The target was N-hydroxyarylamine O-acetyltransferase from Imperialibacter.

Target sequence: MDIDKYLHRIDVSAREAPGARFLKHLHYQHLLHIPFENLDIHWGKEILLDTERLYKKIIEQKRGGFCYELNGLFYSLLTQLGFTCYMASARMPKPDGNLSLEFEHMCILVQLAGEVFLCDVGYGKGPVYPLKVLEENMQMSLNQFYRIRKEDEVGWWLDESDDGQSFEEKYLFSPKRRTLIEFIPRCLYQQTDPESHFRNGKMITQATPEGRKTLTEKMLIVNSRGKRTEHYLLNEDDFYIKLEEHFNIRRSTN

Starting minibinder sequence: MEPEFLRQLKEAVRRGDRKAAERVVDENLEPVAELLRSQGIDPDPRAIKRLAWHLVHALIAEER

Predicted structure:
Amino acid sequence: MDIDKYLHRIDVSAREAPGARFLKHLHYQHLLHIPFENLDIHWGKEILLDTERLYKKIIEQKRGGFCYELNGLFYSLLTQLGFTCYMASARMPKPDGNLSLEFEHMCILVQLAGEVFLCDVGYGKGPVYPLKVLEENMQMSLNQFYRIRKEDEVGWWLDESDDGQSFEEKYLFSPKRRTLIEFIPRCLYQQTDPESHFRNGKMITQATPEGRKTLTEKMLIVNSRGKRTEHYLLNEDDFYIKLEEHFNIRRSTN
Amino acid sequence: MEPEFLRQLKEAVRRGDRKAAERVVDENLEPVAELLRSQGIDPDPRAIKRLAWHLVHALIAEER
């Protein structure tokens, strides 16, 4: 992997020694320049958790990906920059009130100066900054409030709130060290099983300095400085026009 | 704990021995099927080969 090419892709001008300020900069810049998207699943392109392929797709071809791809590649960047970090598995609450299987989501735990930071560039609409892993400590990331809450000896909730009062459980992560290979069976489920929500339709979302832009098969949604605008799509061709215009991604030609 | 077939598969991949890697999968169909079931995937022969191919691809990338 070419580190300087990765840093250029996310508009980071220079390498720095591992530290909290540099980690915050990397995390934010990654989310500003690399979208969360599920397009390959809908284009019939198989997603392999091969770091060289992820680098070519995301950095060279200027695509995004979903959680395994984004956090898997970001973990590789952080390791090569000299950060002490590891991958963690997360479970998500389901509509039926139960938790998903392990490996439903992945995140990164970074150790710095006696502290642990949760990094996640692969949730889609998650925190844009690293979060300190401290019991019941409320933290802000742009316009959102986050809380990391210990569930038991082996699990931590990430909670999110719009107002700092009503929190929603986003995922339960375990500090157990995981490898990218351990995520492969669940990644295969997500791209192949009819019950996977990633198969419901094409979507892409990306943080902006003013908020967020999201494109689905039905609409383009722009959140800018607290204002939401929605533009309903005319047809499938309009999706690909908006995809190129707003995300600089061309329609796949098989 | 890492399954025994994954250790054997890593060894075959490190040697560049594609036929040995294929034999490891063929000799370990039930452990591969169990990985699929643990993640909600029906372990038909096509799914087994697909998971094995994903694992081999990732292991090759780790050797670089």

All binding outcomes here were computed from predicted structures, and nothing was measured.

The first design carried I41L, in the binder loop between helices 3 and 4, where isoleucine rested against target L188 and Y189. The mutation was predicted to be harmless but brought no gain, so the starting sequence remained the baseline. Leucine kept both contacts, suggesting that this hydrophobic patch accepted either branching pattern in a nonpolar side chain of this size.

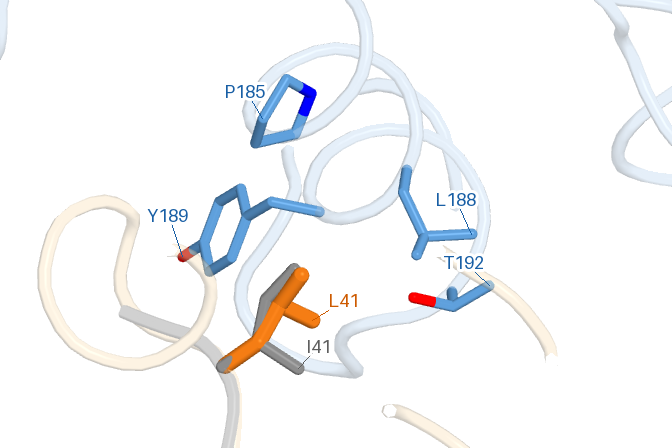
I41L beside target P185, L188, Y189 and T192, with the old side chain in gray, the new one in orange and target residues in blue. Dashes in these pictures mark polar contacts in a single prediction; the text follows the consensus of the predictions, so the two can differ.

Next came H54Y, on binder helix 4. The histidine formed a hydrogen bond with target E46 and lay against E46, L48 and I184. Predicted affinity fell. Tyrosine touched the same three residues and reached target L188 as well, but the hydrogen bond was gone. The extra packing probably could not make up for a lost polar interaction and the need to fit a larger ring.

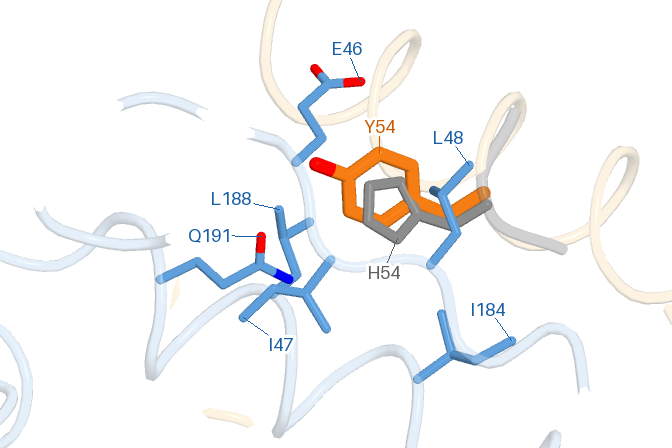
H54Y among target E46, I47, L48, I184, L188 and Q191.

I41K put a positive charge in place of the loop isoleucine that contacted target L188 and Y189. This design was a poorer predicted binder than the baseline. Lysine left both residues and only grazed target T192 and D193, while binder L51 picked up a contact with target I184. The likely cost was the loss of nonpolar cover over the target's leucine and tyrosine.

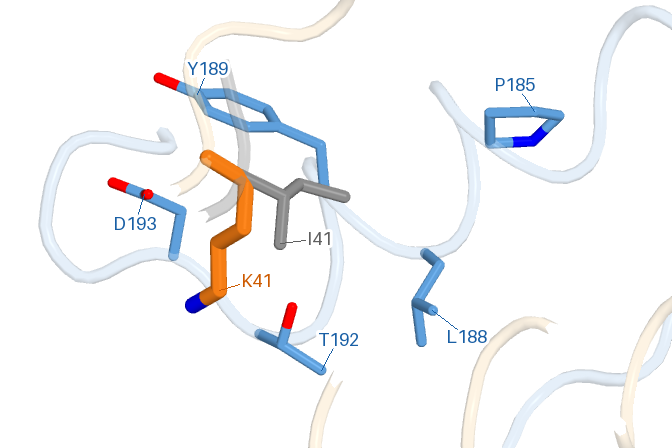
I41K with target P185, L188, Y189, T192 and D193.

With I41R, the same isoleucine on target L188 and Y189 gave way to arginine. The calculation disfavored it. Arginine lay against target Y189 and D193, formed a hydrogen bond with T192 and made a salt bridge with D193, and binder L51 again reached target I184. Like lysine, however, arginine gave up target L188. Polar groups must shed water to pair with each other, so the new bonds may have been worth less than the hydrophobic contact they replaced.

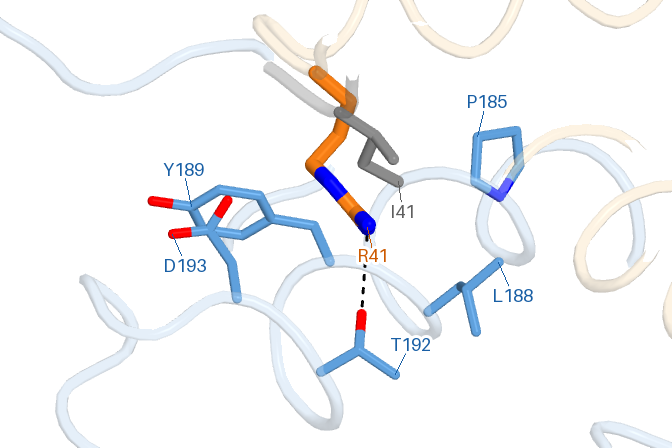
I41R with target P185, L188, Y189, T192 and D193.

H54N placed a smaller polar residue on helix 4, where histidine bonded to target E46 and touched L48 and I184. The predicted effect was neutral, and the baseline kept its histidine. Asparagine no longer packed against target E46, but it preserved the hydrogen bond and both hydrophobic contacts. The ring itself therefore seemed dispensable when a compact amide could serve the same partners.

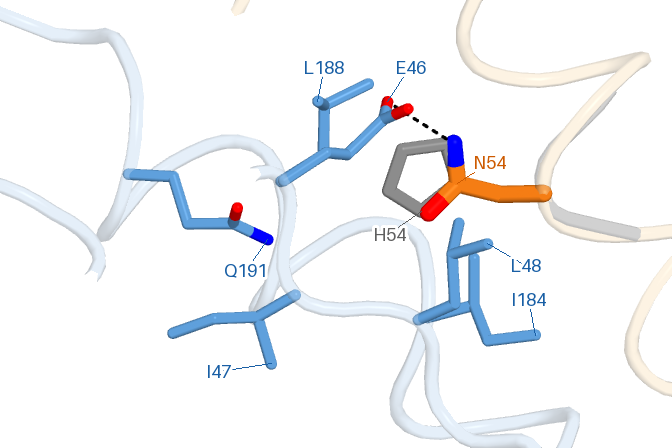
H54N among target E46, I47, L48, I184, L188 and Q191.

In the H54K design, a long, charged side chain replaced the histidine next to target E46, L48 and I184. The mutation was predicted to be harmful. On the target, lysine formed a salt bridge with E46, donated a hydrogen bond to the I47 backbone and touched I184 and L188, but it lost L48. Binder L51 also gained target I184. Confining a flexible, charged group among nonpolar residues may have cost more than the salt bridge returned.

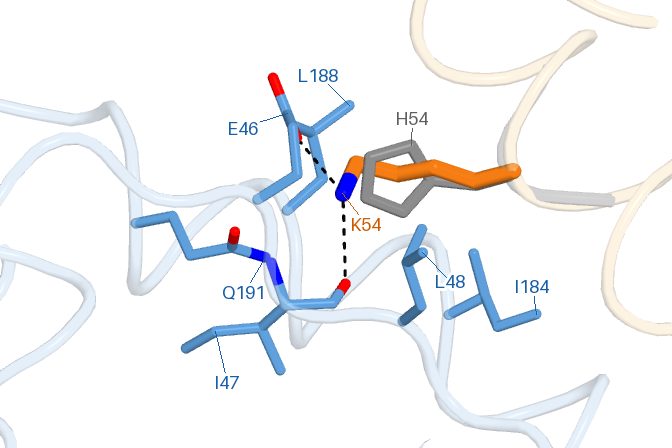
H54K among target E46, I47, L48, I184, L188 and Q191.

Near the end of helix 4, A61L enlarged an alanine that sat against target D50. The predicted effect was negative. Leucine lost that contact and made only a glancing one with target T51. A bulky hydrocarbon was probably a poor match for this polar stretch, which the small alanine could approach closely.

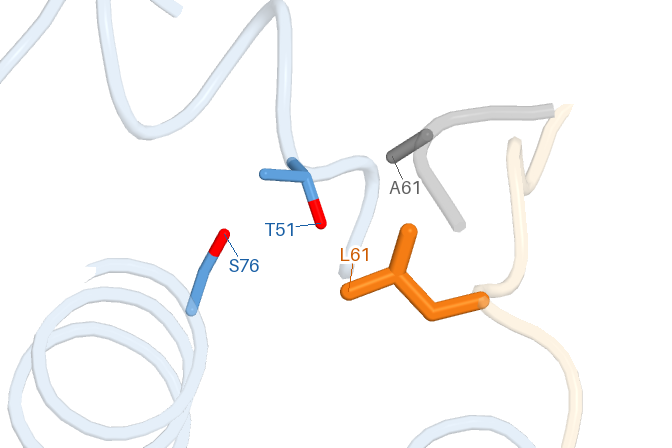
A61L with target T51 and S76, the old binder superimposed on the new pose.

L51T shortened a helix 4 leucine that leaned on target P185 and L188. The result was a poorer predicted binder. Threonine retained only P185, and contacts shifted elsewhere. Binder L36 gained target P185, and binder Q39 traded its packing against target R186 for contact with F103 and a hydrogen bond to the E182 backbone. Binder I41 and E62 lost target L188 and I181, respectively. These scattered changes suggested that the leucine helped set how the whole binder was seated.

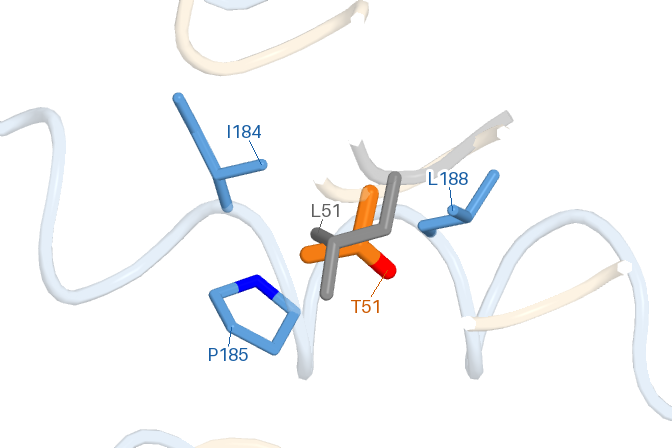
L51T facing target I184, P185 and L188.

Binder A58, also on helix 4, only brushed target L49, I181 and I184, and A58L offered these hydrophobic residues a larger partner. Predicted affinity fell sharply. The calculation could not place this binder reliably, so no new contacts could be assigned. One plausible reading was that the helix already ran too close to the target to admit a leucine, despite the lightness of the alanine's contacts.

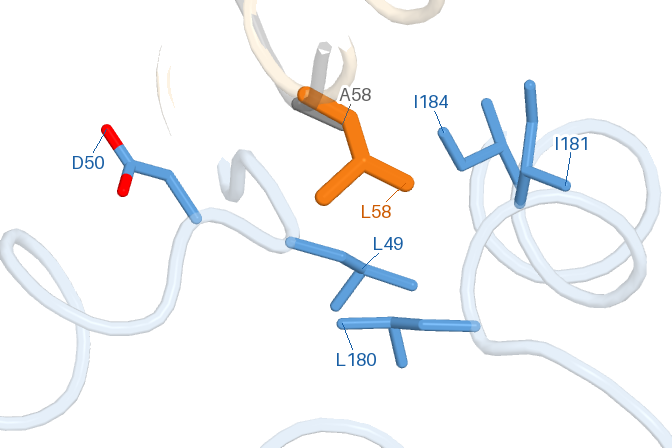
A58L with target L49, D50, L180, I181 and I184.

L51M exchanged the leucine on target P185 and L188 for a longer, unbranched nonpolar residue. It was disfavored by the calculation. Methionine kept both partners and added target I184, so the contacts alone did not explain the result. Taken with threonine, it hinted that the site preferred the particular size and shape of leucine.

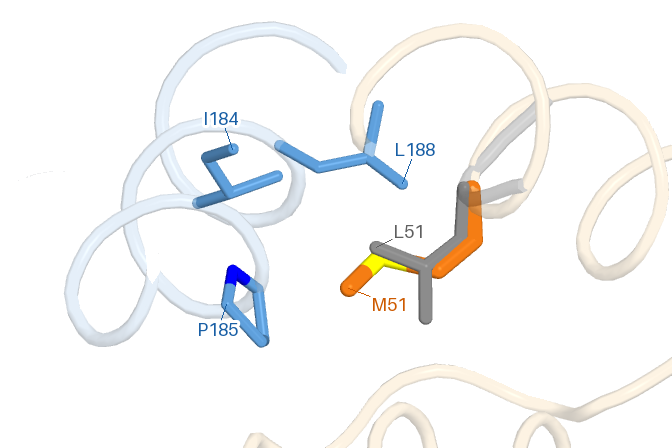
L51M facing target I184, P185 and L188.

On binder helix 3, Q39D replaced a glutamine that lay against target P185 and R186 and made a backbone hydrogen bond to R186. The predicted effect was strongly negative. Aspartate kept all of these interactions, leaving no visible cause among the contacts. It formed no salt bridge with the target arginine, so one possibility was that its charge became partly buried without compensation.

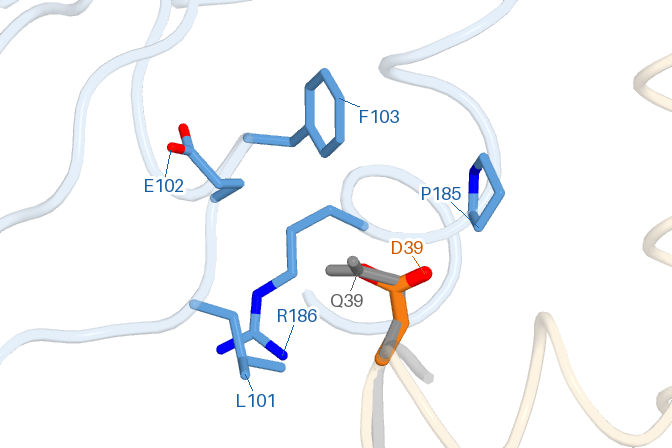
Q39D near target L101, E102, F103, P185 and R186.

H54R brought arginine to the site where histidine bonded to target E46 and packed with L48 and I184. This design was a far poorer predicted binder than the baseline. Arginine made a salt bridge with target E46, a hydrogen bond with Q191 and contacts with L48 and L188. It left target I184, which binder L51 now touched, and binder R50 lost its own salt bridge to target E46. The new ion pair thus appeared merely to displace an existing one, while adding bulk where tyrosine and lysine had also fared poorly.

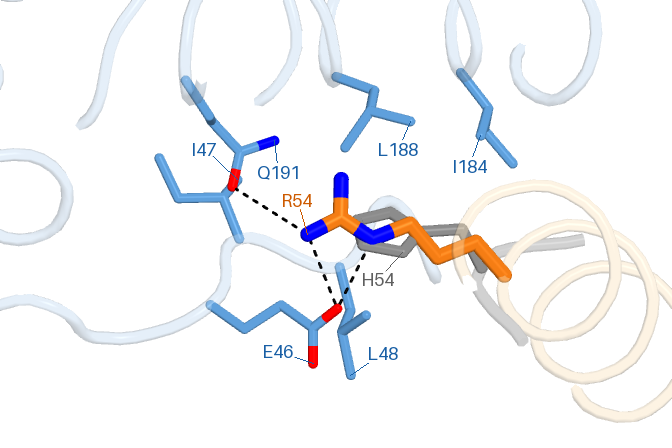
H54R among target E46, I47, L48, I184, L188 and Q191.

A58G removed the methyl group from the helix 4 alanine that skimmed target L49, I181 and I184. Predicted affinity rose, and this design became the baseline. Glycine remained in faint contact with the same three residues, so no new interaction accounted for the gain. Although glycine usually costs a helix some stability, the contrast with leucine suggested that space was tight here and that having no side chain let the helix settle more comfortably.

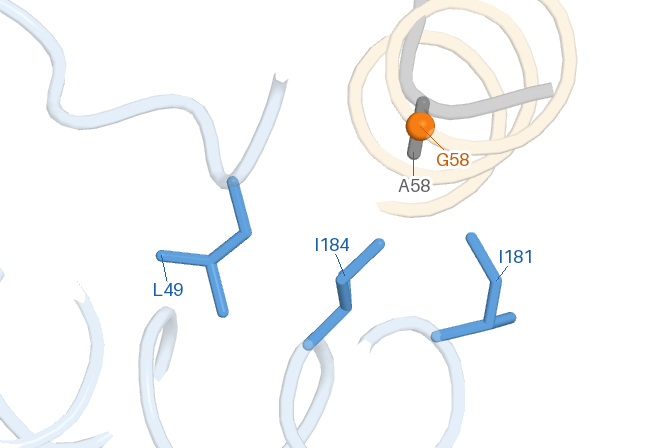
A58G opposite target L49, I181 and I184.

With G58 in place, L36M altered a helix 3 leucine that had only marginal contact with target L188. The mutation was predicted to be very harmful. Methionine found no consistent partner on the target. Binder W53 lost its contacts with target E46 and L48, while binder L51 gained target I184. Since the leucine hardly met the target, its role may have been to support the packing between the binder's helices and so keep helix 4 in position.

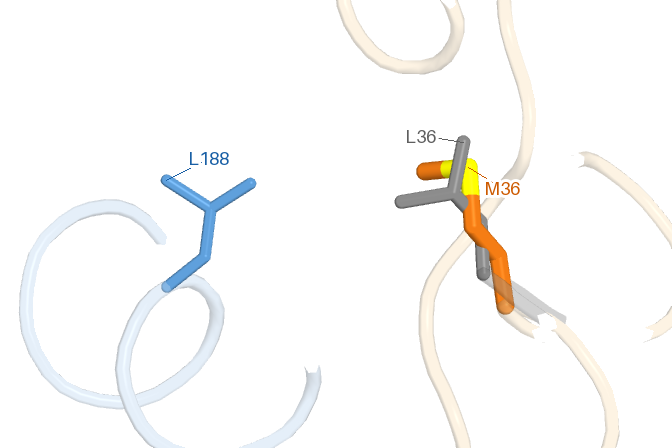
L36M near target L188.

A61S, also made on the G58 baseline, added a hydroxyl to the alanine beside target D50. The calculation favored it, and the mutation was kept. Serine stayed against D50 and formed hydrogen bonds with both the backbone and the side chain of target T51, although binder E62 lost contact with target I181. Unlike leucine, serine was apparently small enough to fit and polar enough to use the nearby bonding groups.

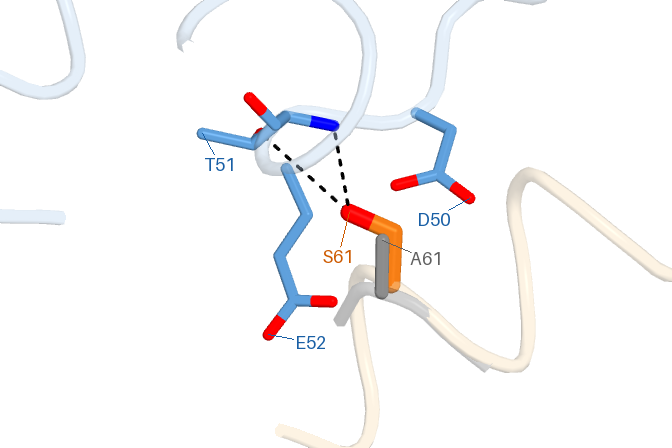
A61S beside target D50, T51 and E52.

The best design overall combined A58G and A61S. It was a far better predicted binder than the starting sequence, and its interface was modelled with confidence.

Final minibinder sequence: MEPEFLRQLKEAVRRGDRKAAERVVDENLEPVAELLRSQGIDPDPRAIKRLAWHLVHGLISEER

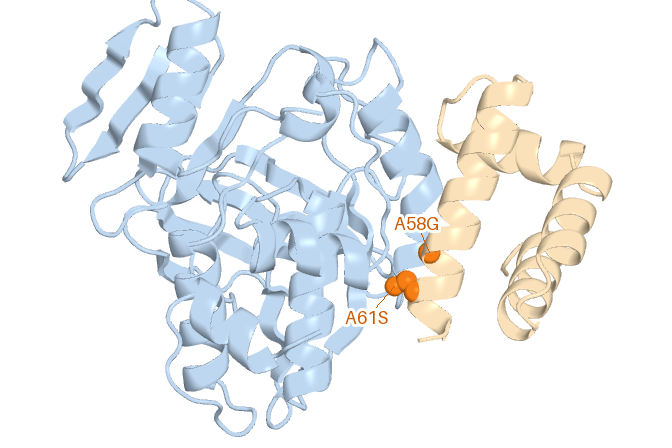
The whole final complex, with the target in pale blue, the binder in pale orange and the changes A58G and A61S as orange spheres.

For this target, the predictions favored a hydrophobic center carried mainly by binder helix 4, with help from helix 3 and the loop between them. Binder L51 covered target P185 and L188, binder L55 met target I184, and binder L59 and L6 met target I181. Binder L35 added contact with target P185, and binder W53 and H57 lay against target L48. Around this center, binder R50 and R64 formed salt bridges with target E46 and E52, respectively. Of these binder positions only 51 was varied, and leucine was preferred to threonine or methionine.

Elsewhere on the binder, the calculation favored isoleucine or leucine at 41 for target L188 and Y189, and a compact hydrogen-bonding residue, histidine or asparagine, at 54 for target E46. It preferred glutamine to aspartate at 39 and leucine to methionine at 36. Toward the end of helix 4 it favored small residues, with glycine at 58 facing the hydrophobic surface and serine at 61 bonding to target T51. The predictions argued against bulk at 58 or 61, a large ring at 54, and lysine or arginine at 41 or 54, even where a new salt bridge formed.